The target was the DUF6699 domain-containing protein from Agaricineae.

Target sequence: MPGKTFKQVRFAYKNTFHSPPPATPPPLSFSASTVPSSLGPITPPHVAHGLPGPSPFVMGTSSHSSSKLPPKSPSRYSGHVQPHYYLERNGLGWDMMDHPSMIIRKGHPISSRALREPATNPPLPFMIITTPYLPWSIKVHASNGSYVTLEDIFDATYRSLRTNISQADFNSFPSQNDQRRATRAYEQRYRRHRNARLYEEEKRSGMKRVDFLMGHSRFEGISNNGRRPEEWHLHVT

Starting minibinder sequence: SYRRVLEILSAPGEPGEWRQRLWGLDPAERAAPAAADEEYDRLYGAEDAAAAGELSDEELDRREVRRMREILRELIRREAQ

Here is the predicted structure of the unmutated complex.
Amino acid sequence: MPGKTFKQVRFAYKNTFHSPPPATPPPLSFSASTVPSSLGPITPPHVAHGLPGPSPFVMGTSSHSSSKLPPKSPSRYSGHVQPHYYLERNGLGWDMMDHPSMIIRKGHPISSRALREPATNPPLPFMIITTPYLPWSIKVHASNGSYVTLEDIFDATYRSLRTNISQADFNSFPSQNDQRRATRAYEQRYRRHRNARLYEEEKRSGMKRVDFLMGHSRFEGISNNGRRPEEWHLHVT
Amino acid sequence: SYRRVLEILSAPGEPGEWRQRLWGLDPAERAAPAAADEEYDRLYGAEDAAAAGELSDEELDRREVRRMREILRELIRREAQ
Repeated sequence: MPGKTFKQVRFAYKNTFHSPPPATPPPLSFSASTVPSSLGPITPPHVAHGLPGPSPFVMGTSSHSSSKLPPKSPSRYSGHVQPHYYLERNGLGWDMMDHPSMIIRKGHPISSRALREPATNPPLPFMIITTPYLPWSIKVHASNGSYVTLEDIFDATYRSLRTNISQADFNSFPSQNDQRRATRAYEQRYRRHRNARLYEEEKRSGMKRVDFLMGHSRFEGISNNGRRPEEWHLHVT
Repeated sequence: SYRRVLEILSAPGEPGEWRQRLWGLDPAERAAPAAADEEYDRLYGAEDAAAAGELSDEELDRREVRRMREILRELIRREAQ
């Protein structure tokens, strides 16, 4: 049903988030090519004989955070994975139209330390996030090679929702009412900008997957129903 | 087929799950929901557009699903003729 779209709707044919990655790997090269600096840290391994950099006993406070997990799940039918408490309902203030740097918890941005925490307990190497509003899943890979972090969740969600849609995607809506709601969401997204340059840039970029949320762009957590540990549901409002 | 779409819209499940099920149809199966939607829009499109600011999205969805099921039953009946 392509003819219901309305000429005011625009579509971009490329993934702009595909654009060149920021070129700066902080270069491992600083760790490797400035051999002294990378070896400086390495030299301390012999130093293991001398310097307990972190006081292990001061880390006893860290044990309080780790101990909260094991006692609570010894033996229900096991296998149920718990989200990080930031990912529970009402954990964060985030409009997913905005870059994750705008995420607020209790009036403050999320710290870099928290962003590197595992998204789940136990940690998972891969997650799939779905919602009834989208025909696509959001695949979340572990950027550290081991487990998915909070940052991985936010970045994957944002990048996925910033993906351009095609005319065929728009035509795939189950109904014309959905198409009208998504079109209104697109218009509201670019009209929120008071800066004329941002307004025109957002309008020119066309409809994006976030517009399929039909205005329900606020992040309200993720949940797992206990059937497959990697499958999660995104809640929106 | 219209019967398949009617089954999807009538199945128990969480609100909105029917969208995922319709998106899961093979391309050859998509003519039926598209035809039903064209009929819906012809009958109710202007009414729903006018109501969009007055009713919640949940209320509009419930109305749409109910009416779409009625339309599908009629289309099935006509096809049997």

Nothing here was measured; every structure and every effect on binding was predicted.

## Design 1

The first design combined D48N, D57T, D61E and E64H. In the starting binder, the initial reference, D48 on helix 3 hydrogen-bonded to target N177. On helix 4, D57 and E64 hydrogen-bonded to target H216 and S175, respectively, and D61 formed a salt bridge with target R181.

Carrying these substitutions, the binder was predicted to bind far more weakly than the reference. It could not be placed reliably, perhaps because three carboxylates had left a polar network.

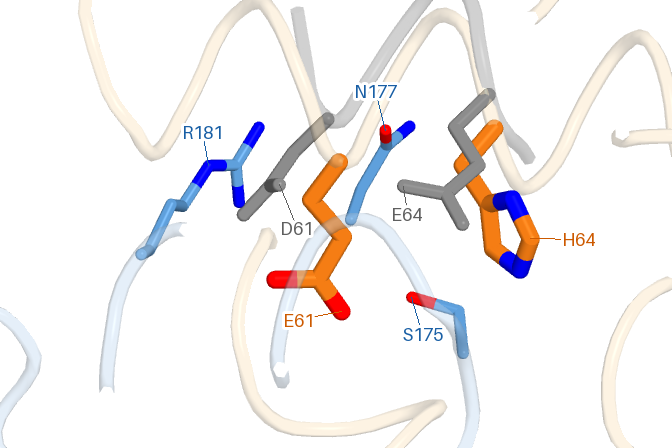
E64H and D61E on the reference pose near target S175, N177 and R181, with old side chains gray, new ones orange and target residues blue. Dashes in these pictures mark polar contacts in a single prediction; the text counts only contacts that most of the models share.

## Design 2

A34R, D37R and D41N on helix 3 accompanied E64R. A34 had no stable contact, D37 hydrogen-bonded to target Q176, D41 paired with target R180, and E64 bonded to target S175.

There was reason to expect much weaker binding. No dependable pose emerged; the added positive charge may have clashed with the target's arginines.

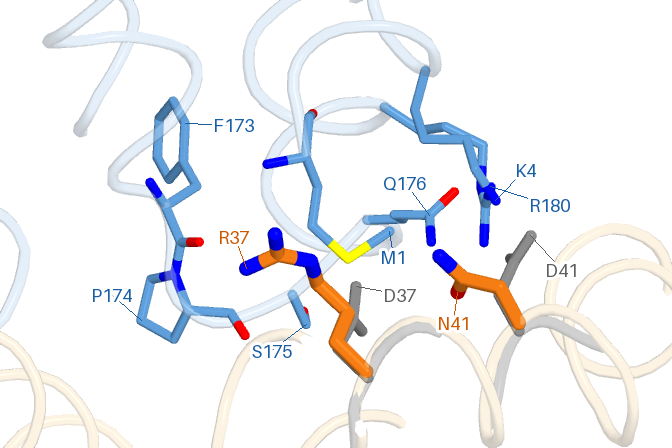
D37R and D41N on the reference pose near target M1, K4, F173, P174, S175, Q176 and R180.

## Design 3

E38F on helix 3 and L60W on helix 4 replaced residues that only grazed target Q176 and R181, respectively.

As far as predicted binding went, the pair was highly detrimental. The arrangement became uncertain, possibly because bulky rings fitted poorly beside this polar surface.

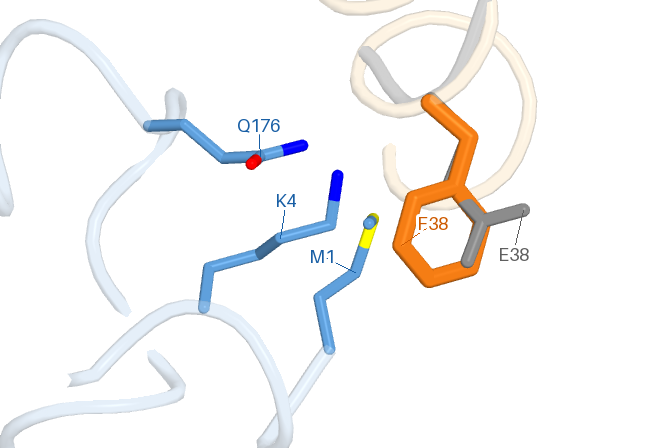
E38F on the reference pose near target M1, K4 and Q176.

## Design 4

This design carried G13N, Q20I, D41E and R69V. Q20 on helix 2 hydrogen-bonded to the target backbone at T131 and L134, and D41 paired with target R180. G13 and R69 made no lasting contact.

Consider the set as a whole: it was predicted to hurt binding badly. No trustworthy pose resulted. Isoleucine cannot make glutamine's side-chain hydrogen bonds, a plausible cost, although no substitution was isolated.

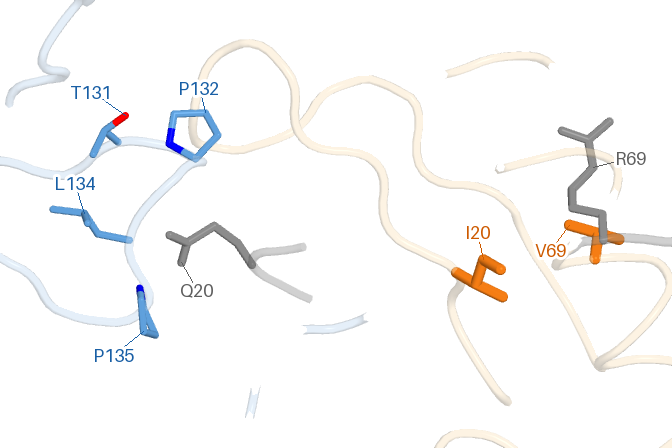
Q20I and R69V on the reference pose, with target T131, P132, L134 and P135.

## Design 5

Q20L was paired with D57Q. Q20 bonded to the target backbone and rested against target P132, while D57 bonded to target H216.

With this pair, the modelled interaction was far weaker than the reference's, and its geometry was unresolved. Losing the amide at position 20, the charge at position 57, or both could have been responsible.

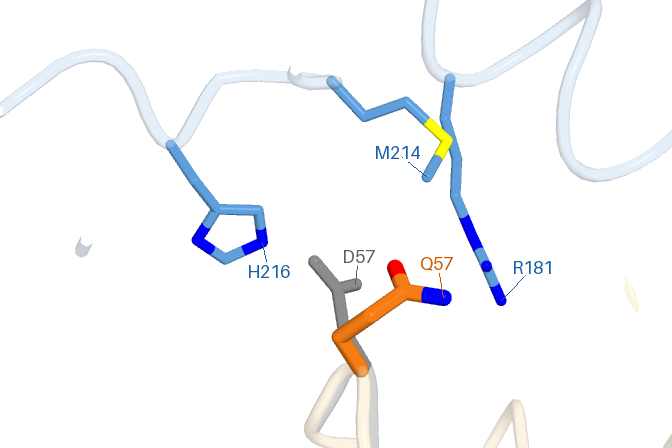
D57Q on the reference pose near target R181, M214 and H216.

## Design 6

P33Y and D41E both fell on helix 3. P33 had no steady partner, whereas D41 lay against target Q176 and paired with target R180.

There was reason to expect stronger binding, and this design became the reference. Y33 settled against target P174, and E41 kept the aspartate's contacts. Binder L22 also reached P174, while W18 and R19 left it, R19 moving to target P132 and Y133. Aromatic rings stack well on proline, which may explain the gain, though the longer acid could have contributed.

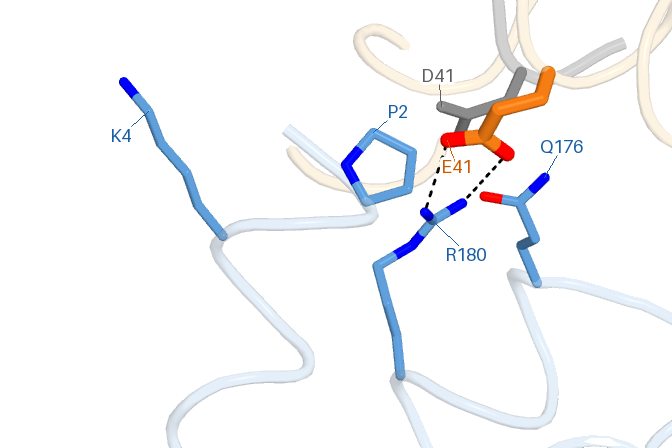
D41E with target P2, K4, Q176 and R180.

## Design 7

G24S changed a helix 2 residue with no regular contact, and A52Y changed a loop residue that brushed target R184.

For predicted binding, the pair was beneficial, and both substitutions entered the reference. Y52 hydrogen-bonded to target N177 and R180 and lay against both, as well as R181 and R184. S24 found no partner. Tyrosine was therefore the likelier contributor, offering a hydroxyl for polar groups and a ring for arginine side chains, but it was not tested alone.

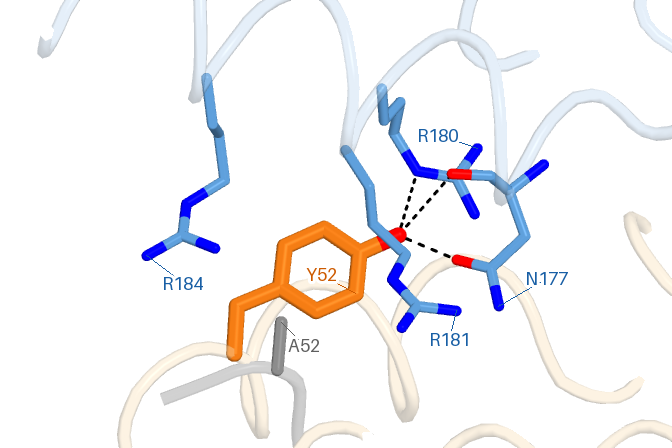
A52Y with target N177, R180, R181 and R184.

## Design 8

W23L came with Y52A. W23 on helix 2 nestled among target L134, P135, S172, F173, P174 and F212 and bonded to the backbone of P132. Y52 engaged target N177 and the nearby arginines.

Take the two together: they were predicted to harm binding greatly. L23 reached only target P135 and F173, and A52 scarcely met target R184. Both smaller side chains probably left useful surface uncovered.

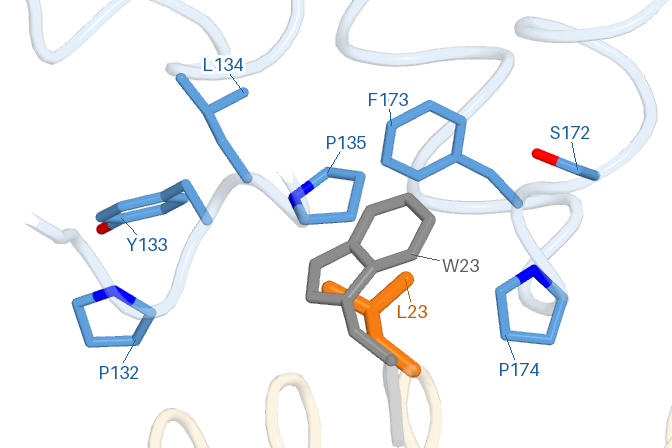
W23L with target P132, Y133, L134, P135, S172, F173 and P174.

## Design 9

Next came A49W and D61Q. A49 on helix 3 lightly contacted target R180, and D61 formed a salt bridge with target R181.

Carrying both, the binder had a far weaker computed interaction than the reference and no credible placement. Crowding by tryptophan or loss of the charge pair might account for this.

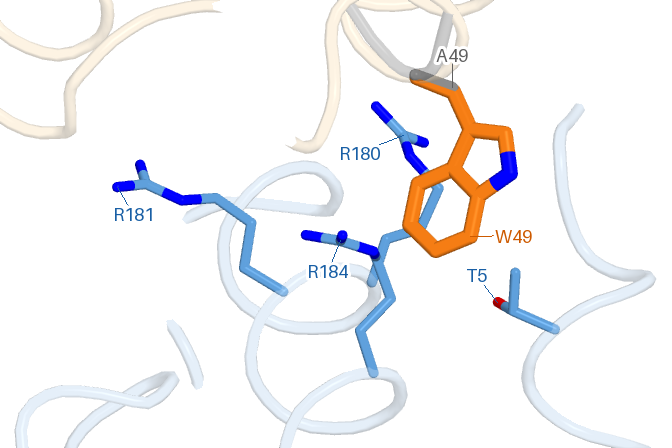
A49W on the reference pose near target T5, R180, R181 and R184.

## Design 10

G16S, D37I, G53D and E64R were made together. The loop glycines skimmed target P132 and R184, respectively. D37 hydrogen-bonded to target Q176, and E64 to target S175 and N177.

The set was expected to make binding much weaker. New contacts could not be assigned, but removing two hydrogen-bonding acids was a plausible cause.

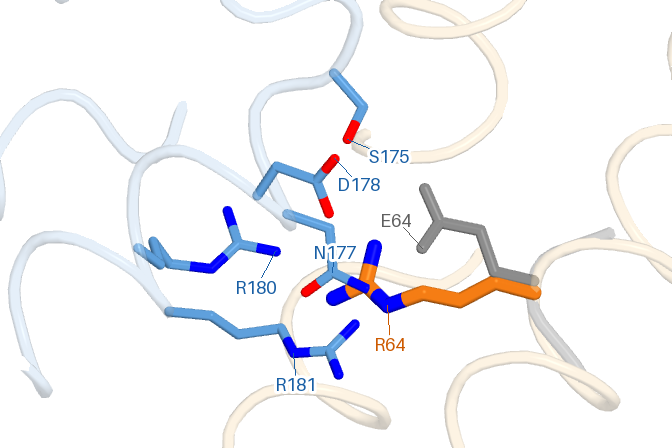
E64R on the reference pose near target S175, N177, D178, R180 and R181.

## Design 11

D48T and E64P replaced two acids that both hydrogen-bonded to target N177.

In terms of modelled binding, they were severely detrimental. T48 and P64 hardly reached N177, and binder D57 lost its bond to target H216. The missing bonds probably mattered, and proline may also have distorted helix 4.

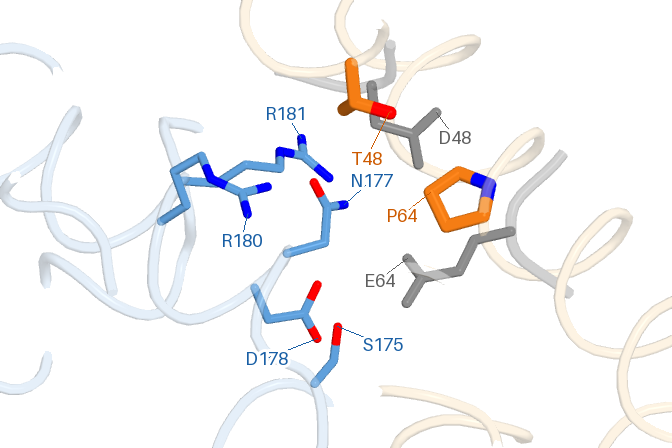
E64P and D48T with target S175, N177, D178, R180 and R181.

## Design 12

D37R was combined with Y52A. D37 touched target S175 and bonded to Q176, while Y52 spanned target N177, R180, R181 and R184.

As for the effect, the pair was predicted to impair binding heavily. The binder shifted, R37 bonded to the backbone of target P174, and A52 retained only a faint contact with target R180. The new contacts apparently could not make up for those lost.

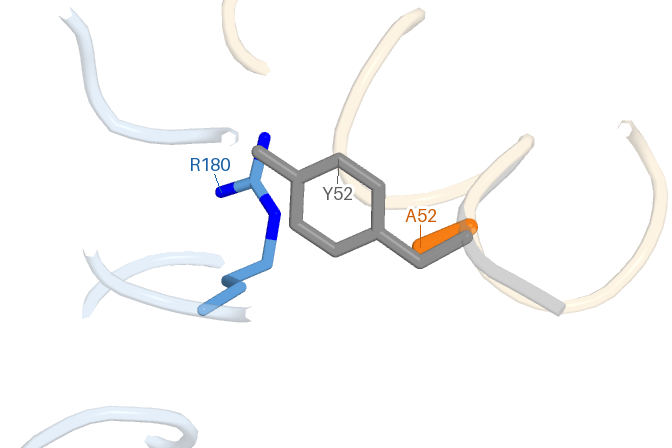
Y52A near target R180, with the earlier binder superimposed on the new pose.

## Design 13

This design introduced W23M, D37H, E41N and D57Q. W23 occupied the target's largely nonpolar patch, D37 bonded to target Q176, and E41 and D57 paired with target R180 and R181, respectively.

So altered, the binder was predicted to hold the target far more weakly than the reference. Its position was uncertain, conceivably because the large ring and three negative charges disappeared at once.

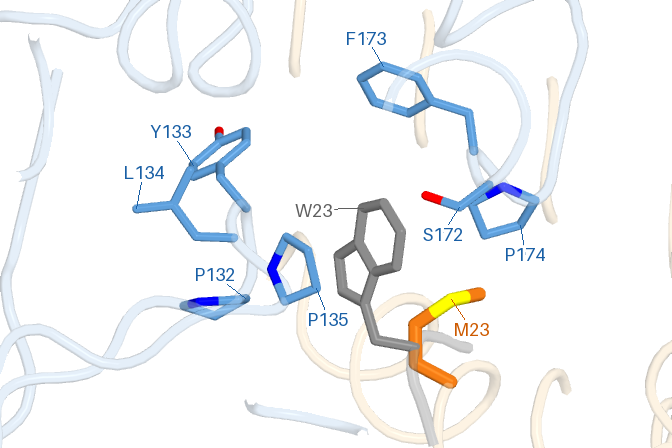
W23M on the reference pose near target P132, Y133, L134, P135, S172, F173 and P174.

## Design 14

Q20I, E41D, D48N and E64R spanned three helices. Q20 leaned on target P132, E41 paired with target R180, and D48 and E64 bonded to target N177.

There were grounds to expect much weaker binding. In a displaced pose, I20 still met P132, but D41 and N48 lost their predecessors' bonds. R64 gained a salt bridge with target D178 while approaching the positive R181. Aspartate at position 41 had reached R180 in the starting binder, so that loss may have reflected the displacement.

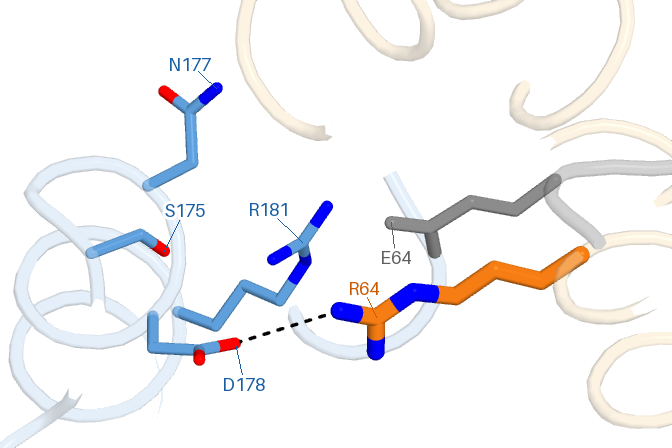
E64R with target S175, N177, D178 and R181.

## Design 15

The substitutions were G16W, R19L, Y52D and D57W. G16 just reached target P132, R19 on helix 2 paired with target D178, Y52 lay along the target's arginines, and D57 engaged target R181 and H216.

As far as computed binding went, the combination was very detrimental. No reliable complex formed in the model, perhaps because two salt-bridging residues and the tyrosine ring were removed together.

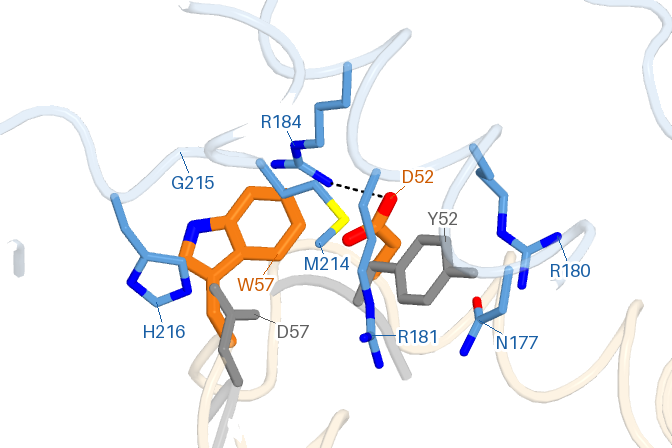
D57W and Y52D with target N177, R180, R181, R184, M214, G215 and H216.

## Design 16

V5I on helix 1 and A11R in a loop joined E17A and L22V on helix 2. Of the old residues, only L22 consistently touched the target, at P174.

Consider these four together: they were predicted to help binding, and the design became the reference. V22 kept that contact, A17 grazed target P132, and I5 and R11 had no stable partners. Binder W18 and R19 returned to P174, and Q20 regained a bond to the backbone of target L134, while R19 and Q20 withdrew from P132. Helix 2 may have seated better, but the contacts did not clearly explain the gain.

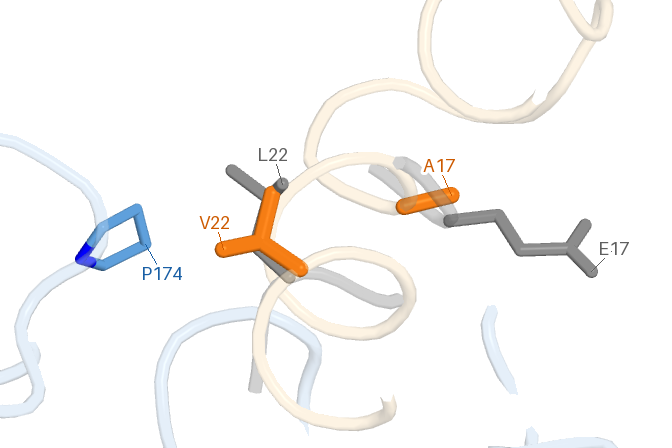
L22V and E17A with target P174, the earlier binder superimposed on the new pose.

## Design 17

R19Q accompanied G45P. R19 touched target P174 and paired with D178, despite lying near target R181. G45 on helix 3 made marginal contact with target R180.

With these substitutions, the predicted interaction fell far below the reference's and lacked a well-defined pose. Either the loss of arginine's charge or a proline within the helix could have caused this.

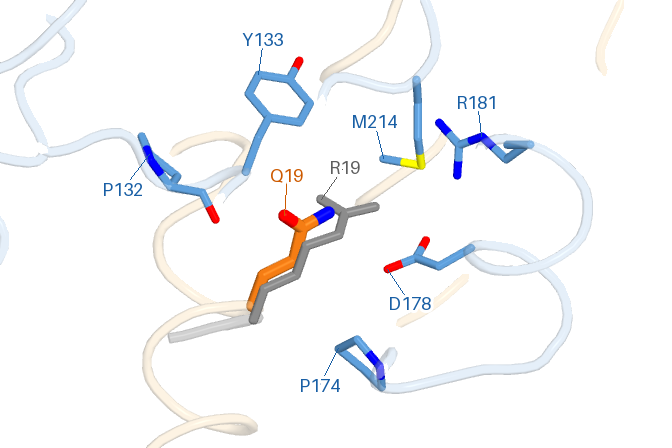
R19Q on the reference pose near target P132, Y133, P174, D178, R181 and M214.

## Design 18

D48S and E64L replaced the acids bonded to target N177, of which E64 also bonded to target S175.

There was reason to expect weaker binding. S48 only brushed target N177 and R180, L64 rested on S175, and binder D37 and E38 each lost a bond to target Q176. New packing seemed insufficient to replace the hydrogen bonds. The penalty was milder than in design 11, possibly because leucine suits a helix better than proline.

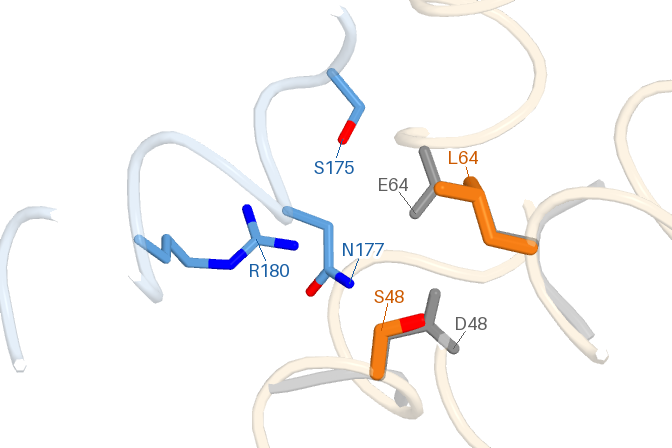
E64L and D48S with target S175, N177 and R180.

## What the predictions favored

Design 16 was the best overall, with predicted binding far stronger than the starting binder's. It carried V5I, A11R, E17A, L22V, G24S, P33Y, D41E and A52Y.

Final sequence: SYRRILEILSRPGEPGAWRQRVWSLDPAERAAYAAADEEYERLYGAEDAAAYGELSDEELDRREVRRMREILRELIRREAQ

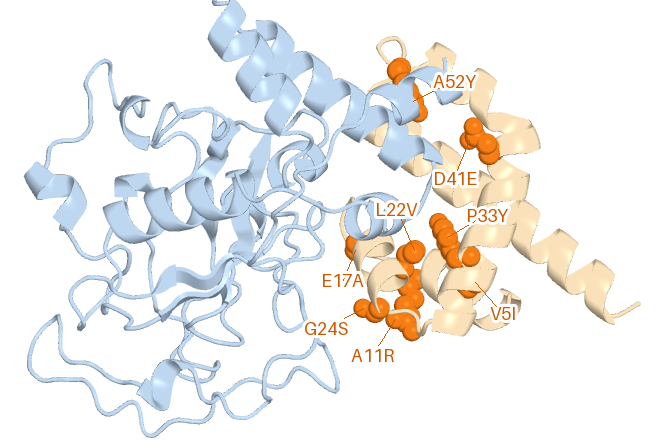
The final complex, with the target pale blue, the binder pale orange and side chains that differ from the start as orange spheres.

Because substitutions always came in groups, preferences at single positions remained inferences. Against the target's loops, the predictions favored a large aromatic at binder position 23, an aromatic at 33, and nonpolar support from W18 and V22 around target P174. Binder Q20 and R30 supplied hydrogen bonds to the target backbone.

Along the target's polar stretch from S175 to R184, they favored acids at binder positions 37, 48 and 64 for hydrogen bonds, and at 41, 57 and 61 for salt bridges with target R180 and R181. Tyrosine at 52 combined packing with hydrogen bonding, and arginine at 19 complemented target D178.

The predictions argued against shrinking binder W23 or Y52, making position 20 nonpolar, neutralizing or reversing the interface charges, introducing proline into helices, and adding bulky rings at 38, 49 or 60. Every design with improved predicted binding kept W23 and preserved the charges of this polar network.